# Shaping a minibinder for the Rieske iron-sulfur subunit

The target is the Rieske iron-sulfur subunit of cytochrome bc1 from Actinomycetota.

Target sequence: MSLSSAPEESPGGVSLSRRQLLAAGAAGAASAAAVAAGTAEAGRVSGYPRLRIIQLSKLQRNKAVKFNYPLEKQPNVLVDFGRPVPAGVGPNRSIVAYSRLCQHMGCEVEYRPFARELNCPCHQTRYDPERKGSIIQGVAMQPLPRVLLEVRRGAVWAVGIDGLIYGYRSNLTPGDPVGG

Starting minibinder: QDFDDDVDLSDYDEFSYDEENKHLIAIDEDGEKDSFAVFGAVIDLTTNELIFTDEDGKLWRYTLQ

Backbone model:
């Protein structure tokens, strides 16, 4: 269970203390303002670095781009599918990224471009990056954590993680990613 | 992750290096931090240069303003 990859805006979760909001007696308006502020410029999740992954002009459709984020031992993959997909960003809403640490035992998954799947070699779990990293088949019990992306300055940037990367108590705290 | 000629570091006021995570951290005039994956970075105070090696092994030199 990941606490550090807070989801996008949480309508009820950003409950600034009622004392701050209701000193003015306009809870509704203050709540709306708090939600707007929760989308902070750039969309970076608090505590996560904003890491440049790749220039948009260098993306090739259906070609995996590997990167480590937020920590050096946390491998990920970015793919541009060239058409809208769930959680896709960019001009075509087509760019997604997922952790490459399998949710079963943390083996590194590989992208299979002909099948458009992420496959774990250890126990053959198959994940669907076109459906938010969900399990197609295999022994894993959770989808792959999603790297939250932003397009900015002509490049794709990582700005957070939705989900808990295998082997970590927090995505931002170094840990032992092997064998659990 | 690529570092390439299209990255314009002149938009940043300050740099630091996170050696553990291999991030060059660039700070803009508004205090916002952008990170870049590089194999290493140093600031040469005698030449006032930021020197770093990108993930392709290419060496870059940037004169600090």
């Amino acid at each position: 269970m990941s606490l550090s990859s807070a989801p996008e805006e949480s309508p009820g979760g950003v409950s600034l203390s009622r004392r701050q909001l209701l000193a003015a007696g306009a809870a509704g308006a203050a709540s709306a303002a708090a939600v707007a502020a929760g989308t902070a410029e750039a969309g970076r999740v608090s505590g996560y670095p904003r890491l440049r992954i790749i220039q948009l002009s260098k993306l090739q459709r259906n070609k995996a781009v590997k990167f480590n984020y937020p920590l050096e031992k946390q491998p990920n993959v970015l793919v541009d599918f060239g058409r809208p997909v769930p959680a896709g960003v960019g001009p075509n809403r087509s760019i997604v990224a997922y952790s490459r640490l399998c949710q079963h035992m943390g083996c590194e998954v590989e992208y299979r471009p002909f099948a458009r799947e992420l496959n774990c070699p250890c126990h053959q779990t198959r994940y669907d990056p076109e459906r938010k990293g969900s399990i197609i088949q295999g022994v894993a019990m959770q989808p792959l954590p999603r790297v939250l992306l932003e397009v900015r300055r002509g490049a794709v940037w990582a700005v957070g993680i939705d989900g808990l990367i295998y082997g970590y108590r927090s995505n931002l705290t170094p840990g032992d990613p092997v064998g659990g | 992750q690529d570092f390439d000629d299209d990255v314009d570091l002149s938009d940043y006021d300050e740099f630091s290096y996170d050696e553990e995570n291999k991030h060059l951290i660039a700070i803009d005039e508004d205090g916002e931090k952008d990170s870049f994956a590089v194999f290493g970075a140093v600031i040469d105070l005698t030449t006032n240069e930021l020197i770093f090696t990108d993930e392709d092994g290419k060496l870059w030199r940037y004169t600090l303003q």

Every structure and binding outcome here is computed rather than measured.

## The pairing strand and nearby loops

Problem: In round 1, is D6P+V7L+Y12K+F36H a gain or a loss for binding?

Solution: A large predicted loss. Originally, binder D6 rests on target Q55, V7 on target R52, and F36 on target R52 and W157, while binder Y12 hydrogen-bonds to target R153. The variant has no reliable pose. Putting lysine near arginine and giving up a greasy ring may both hurt.

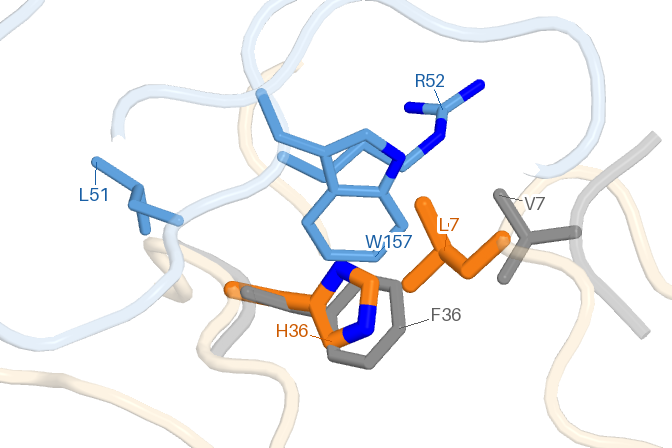
F36H and V7L, overlaid on the earlier pose near target L51, R52 and W157, with old side chains gray, new ones orange and target residues blue. Here and below, any dashes link polar atoms that lie close in one sampled model; some don't hold up in repeat predictions, and the text doesn't count them.

Problem: Does E20A+S35R+V42T+L45P weaken or strengthen binding in round 2?

Solution: It strengthens predicted binding and becomes the working design. Binder R35 keeps serine's backbone hydrogen bonds to target R50 and R52, and its longer chain covers target P49 as well as L51. That packing may help, though the pose shifts and no replacement is isolated. The other positions make little or no contact.

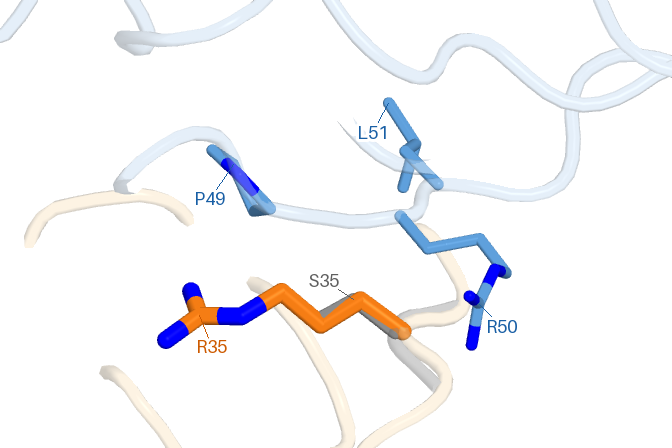
S35R beside target P49, R50 and L51.

Problem: Is round 3's D11R+K22N+E55S better, worse or the same as the working design?

Solution: Better, by prediction, and all three carry forward. Binder position 11 trades a salt bridge to target R153 for packing against it, despite their like charges. Binder N22 hydrogen-bonds to target E72 where lysine formed a salt bridge, and S55 stays clear. As the pose shifts, binder E32 loses its bridge to target R44, but binder D34 gains one to target R153, perhaps compensating.

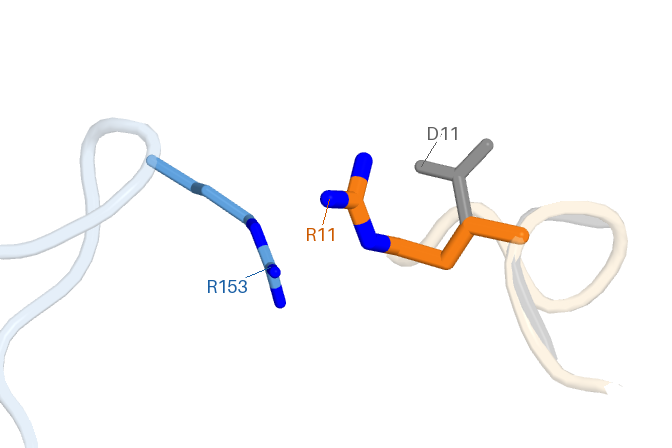
D11R beside target R153.

## Around the rim of the interface

Problem: If D18Y+E19H+I43W were the only difference in round 4, would binding stay the same?

Solution: No, it is predicted to fall sharply. Binder D18 and E19 have no lasting target contact, and I43 only grazes target L3, S4 and S5. No dependable pose emerges, and those sparse contacts do not explain why.

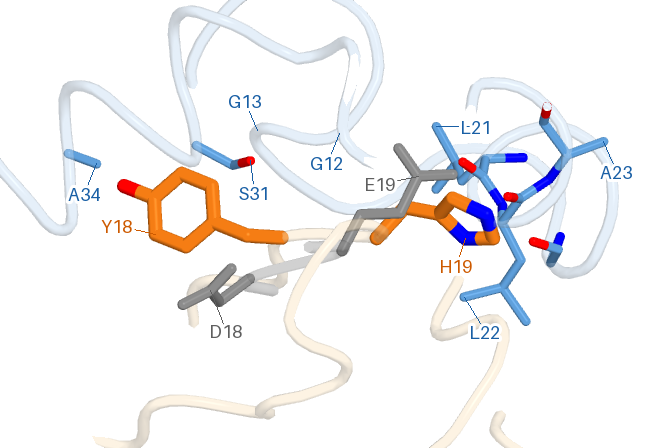
D18Y and E19H on the earlier pose, with target residues including R18, L21 and L22.

Problem: Would you call round 5's D13T+L50D a gain or a loss?

Solution: Seemingly a large loss, in the model. Neither binder position holds the target beforehand; afterward, D50 brushes target R18 in a different pose. Putting charge in place of a strand leucine might disturb the binder's fold.

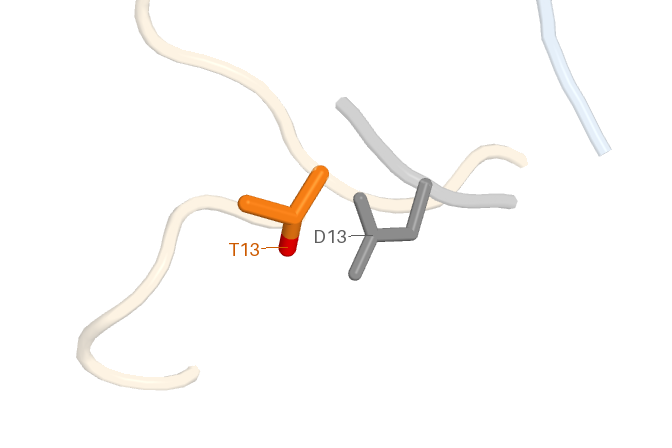
D13T, with no target residue close enough to draw.

Problem: In round 6, does E14D+E19T+I43M+L50Y strengthen or weaken binding?

Solution: It weakens predicted binding. Binder positions 14 and 43 lose faint contacts with the target's N-terminal end, while 19 and 50 remain uninvolved. The pose shifts, but the contacts reveal no clear cause.

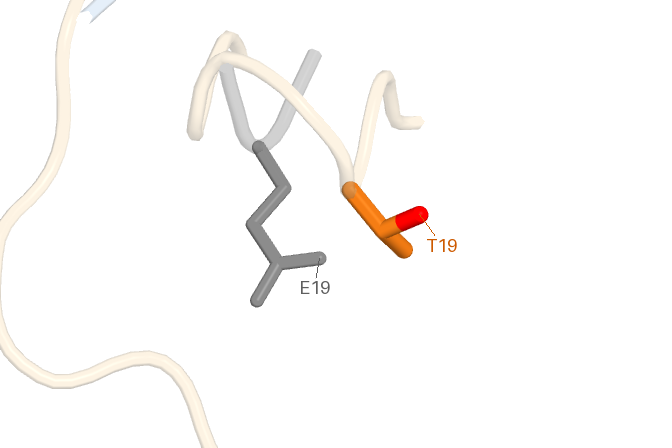
E19T, with no target residue in range.

Problem: How does round 7's R11K+I43N+L50F compare with the working design?

Solution: Far worse, as modelled. Binder K11 still leans on target R153 but now also nears the positive target R152, possibly adding repulsion. Binder N43 loses isoleucine's glancing contacts, and F50 makes none.

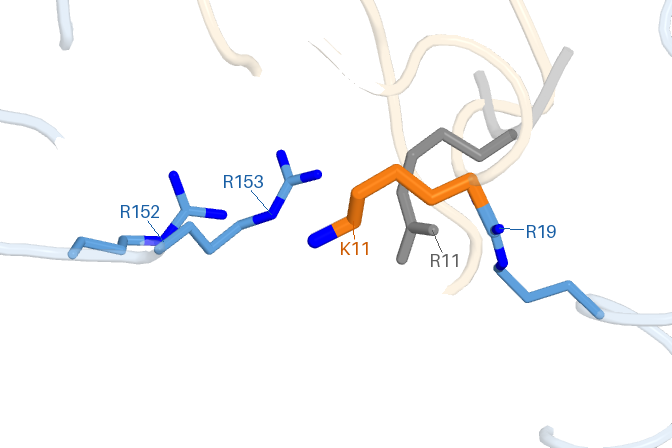
R11K with target R19, R152 and R153.

Problem: Would binding hold steady with E14Y+F39Y+A41L+L64F in round 8?

Solution: No, it is expected to decrease. Binder position 14 stops brushing target S4, binder Y39 just reaches target E72, and the other two stay away. The added bulk buys almost no interface.

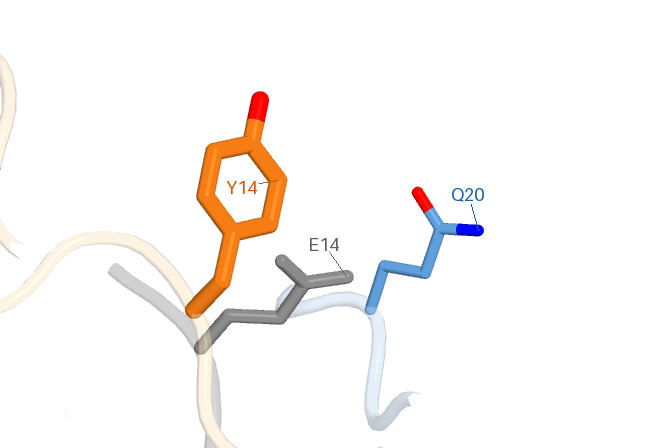
E14Y near target Q20.

Problem: Is E19Y+I43V+L50W+L64I a gain or a loss in round 9?

Solution: A large computed loss. Binder Y19, V43 and W50 have no steady contact. Binder I64 now grazes target S5 and binder Y62 settles on target L3, which does not explain the drop. Charged and aromatic replacements of binder L50 have all accompanied losses, so leucine may support the fold, although it never changes alone.

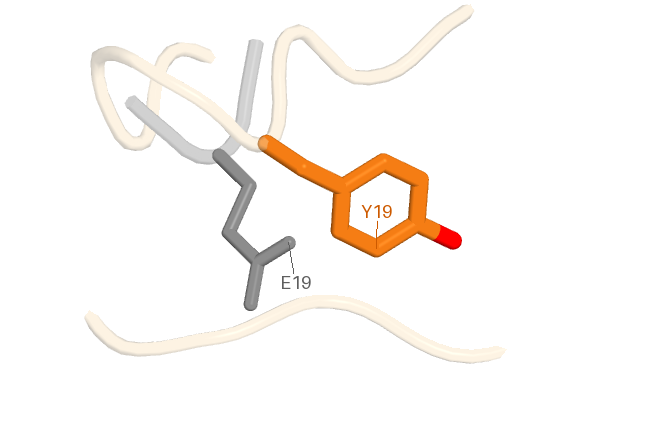
E19Y, with no target residue nearby.

## The binder's loops and first strand

Problem: Does round 10's R11D+N21Y weaken or strengthen binding?

Solution: It greatly weakens predicted binding. Binder D11 regains its salt bridge with target R153. Binder Y21 lies against target P70 and L71 but lacks asparagine's hydrogen bond to the target E72 backbone, and the binder docks differently. Since earlier designs accommodate D11, the tyrosine is the likelier cause.

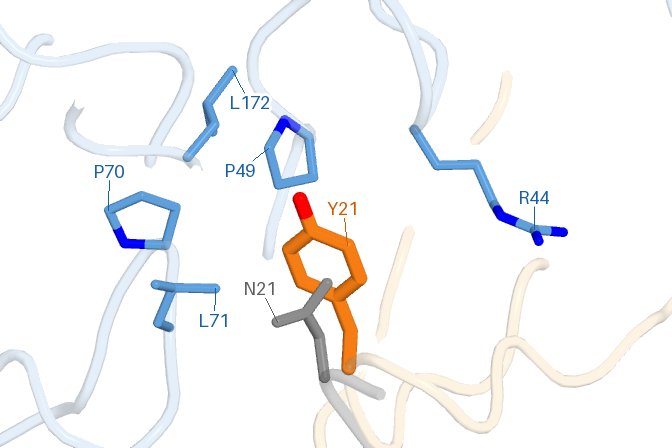
N21Y among target residues including P49, P70 and L71.

Problem: Is Y17M+D18S+E19D+K33E better, worse or the same in round 11?

Solution: Much worse, the prediction says. Beforehand, binder K33 skims target R50 and the other three have no steady contact. The variant finds no trustworthy pose, and the old contacts offer little explanation.

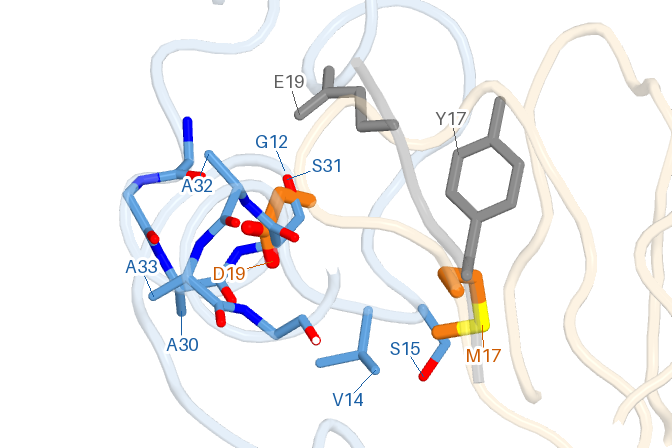
E19D and Y17M on the earlier pose, with target residues including V14, S15 and S31.

Problem: With only D2E+D18E+E19D+L59M changed in round 12, would binding remain the same?

Solution: No, modelled binding drops steeply. The pose is different, and binder position 2 loses its backbone hydrogen bond to target R52. The other positions lack steady contact before and after. Even conservative replacements can apparently unsettle the docking.

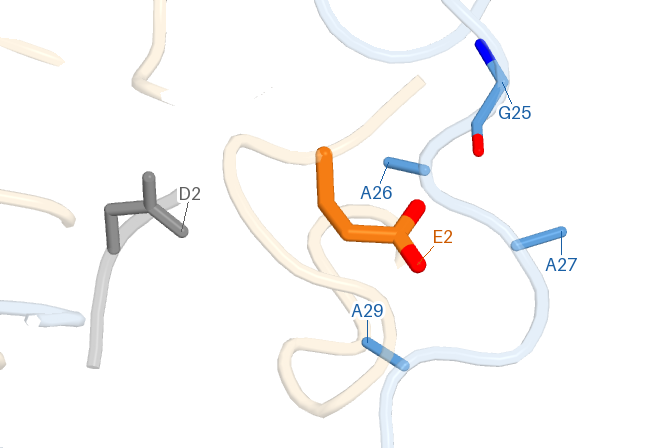
D2E near target G25, A26, A27 and A29.

## Facing the target's arginines

Problem: Is round 13's D6Q+V7T+D34M+R35Q a gain or a loss?

Solution: A heavy predicted loss. In the working design, binder D6 and V7 rest on target Q55 and R52, binder R35 pairs with the target's strand, and binder D34 bridges target R50, R152 and R153. The variant cannot be placed with confidence. Methionine cannot form those salt bridges, making it a plausible culprit.

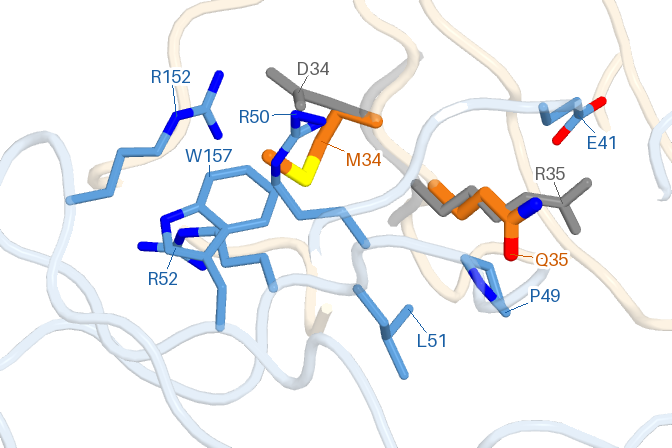
R35Q and D34M on the earlier pose, with target residues including R50, R52, R152 and W157.

Problem: Does D2N+K33E strengthen or weaken binding in round 14?

Solution: It strengthens predicted binding, and both join the working design. The contacts hardly change: binder N2 keeps the backbone hydrogen bond to target R52, and binder E33 skims target R50 as lysine did. Negative charge may suit that arginine better. K33E also appears in round 11, so that loss probably involves its companions.

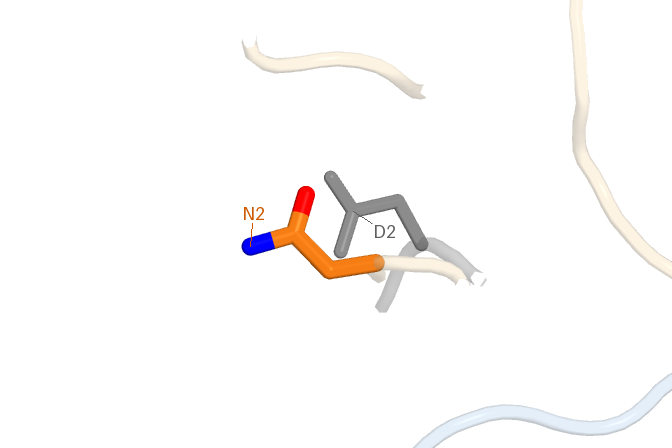
D2N, with no target residue close enough to show.

Problem: Is round 15's Q1H+D4T+R11T+R35M better, worse or the same as the working design?

Solution: Worse, as computed. Binder T4 gives up aspartate's salt bridges to target R52 and K58, a likely cost. Binder T11 only grazes target R153, H1 loses a faint touch on target I53, and M35 preserves arginine's contacts. Binder D6 leaves target Q55 to bridge target R52, while binder N2 and H23 lose hold of target R52 and L51, respectively.

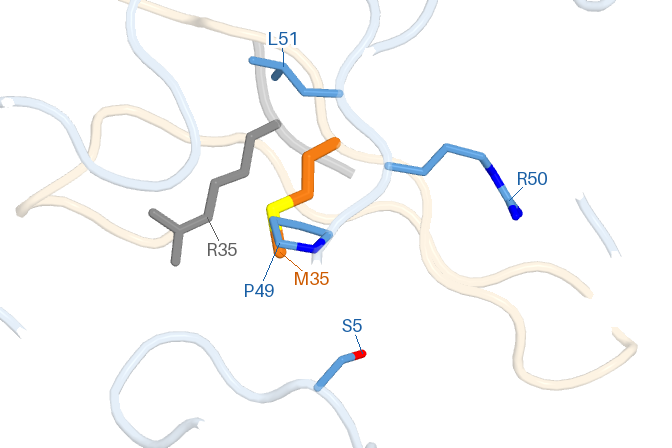
R35M with target S5, P49, R50 and L51.

## What this target wants

The best design comes from round 14 and combines the replacements of rounds 2, 3 and 14. It is predicted to bind far better than the start, with a confidently modelled interface.

Final sequence: QNFDDDVDLSRYDEFSYDEANNHLIAIDEDGEEDRFAVFGATIDPTTNELIFTDSDGKLWRYTLQ

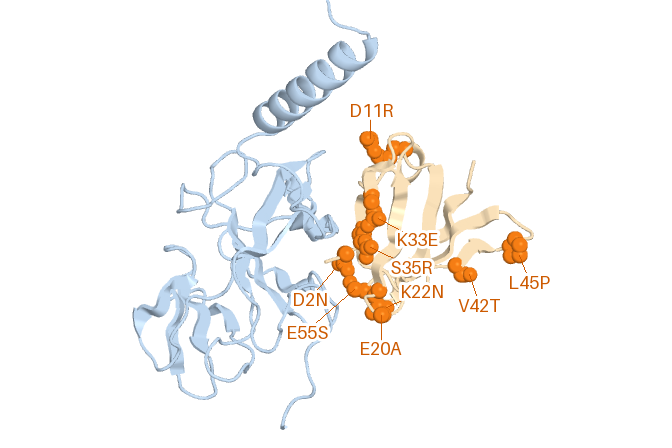
The final complex, with the target pale blue, the binder pale orange and changed side chains as orange spheres.

The predictions favor a binder strand that pairs with the backbone of target R50 and R52, with a long side chain at binder position 35 covering target P49 and L51. Acids meet the target's positive patch: binder D4 faces target R52 and K58, E32 faces target R50, and D34 faces target R50, R152 and R153.

Packing comes from binder V7 and aromatic F36 on target R52, with F36 also on target W157 and binder H23 on target L51. Small polar side chains at binder 21 and 22 suit target E72, while binder Y12 and R11 engage target R153.

The models discourage removing the acids at binder 4 and 34, enlarging N21, or replacing D18, E19, I43 and L50 despite their scant contact. Because the replacements come in groups, these preferences remain inferences.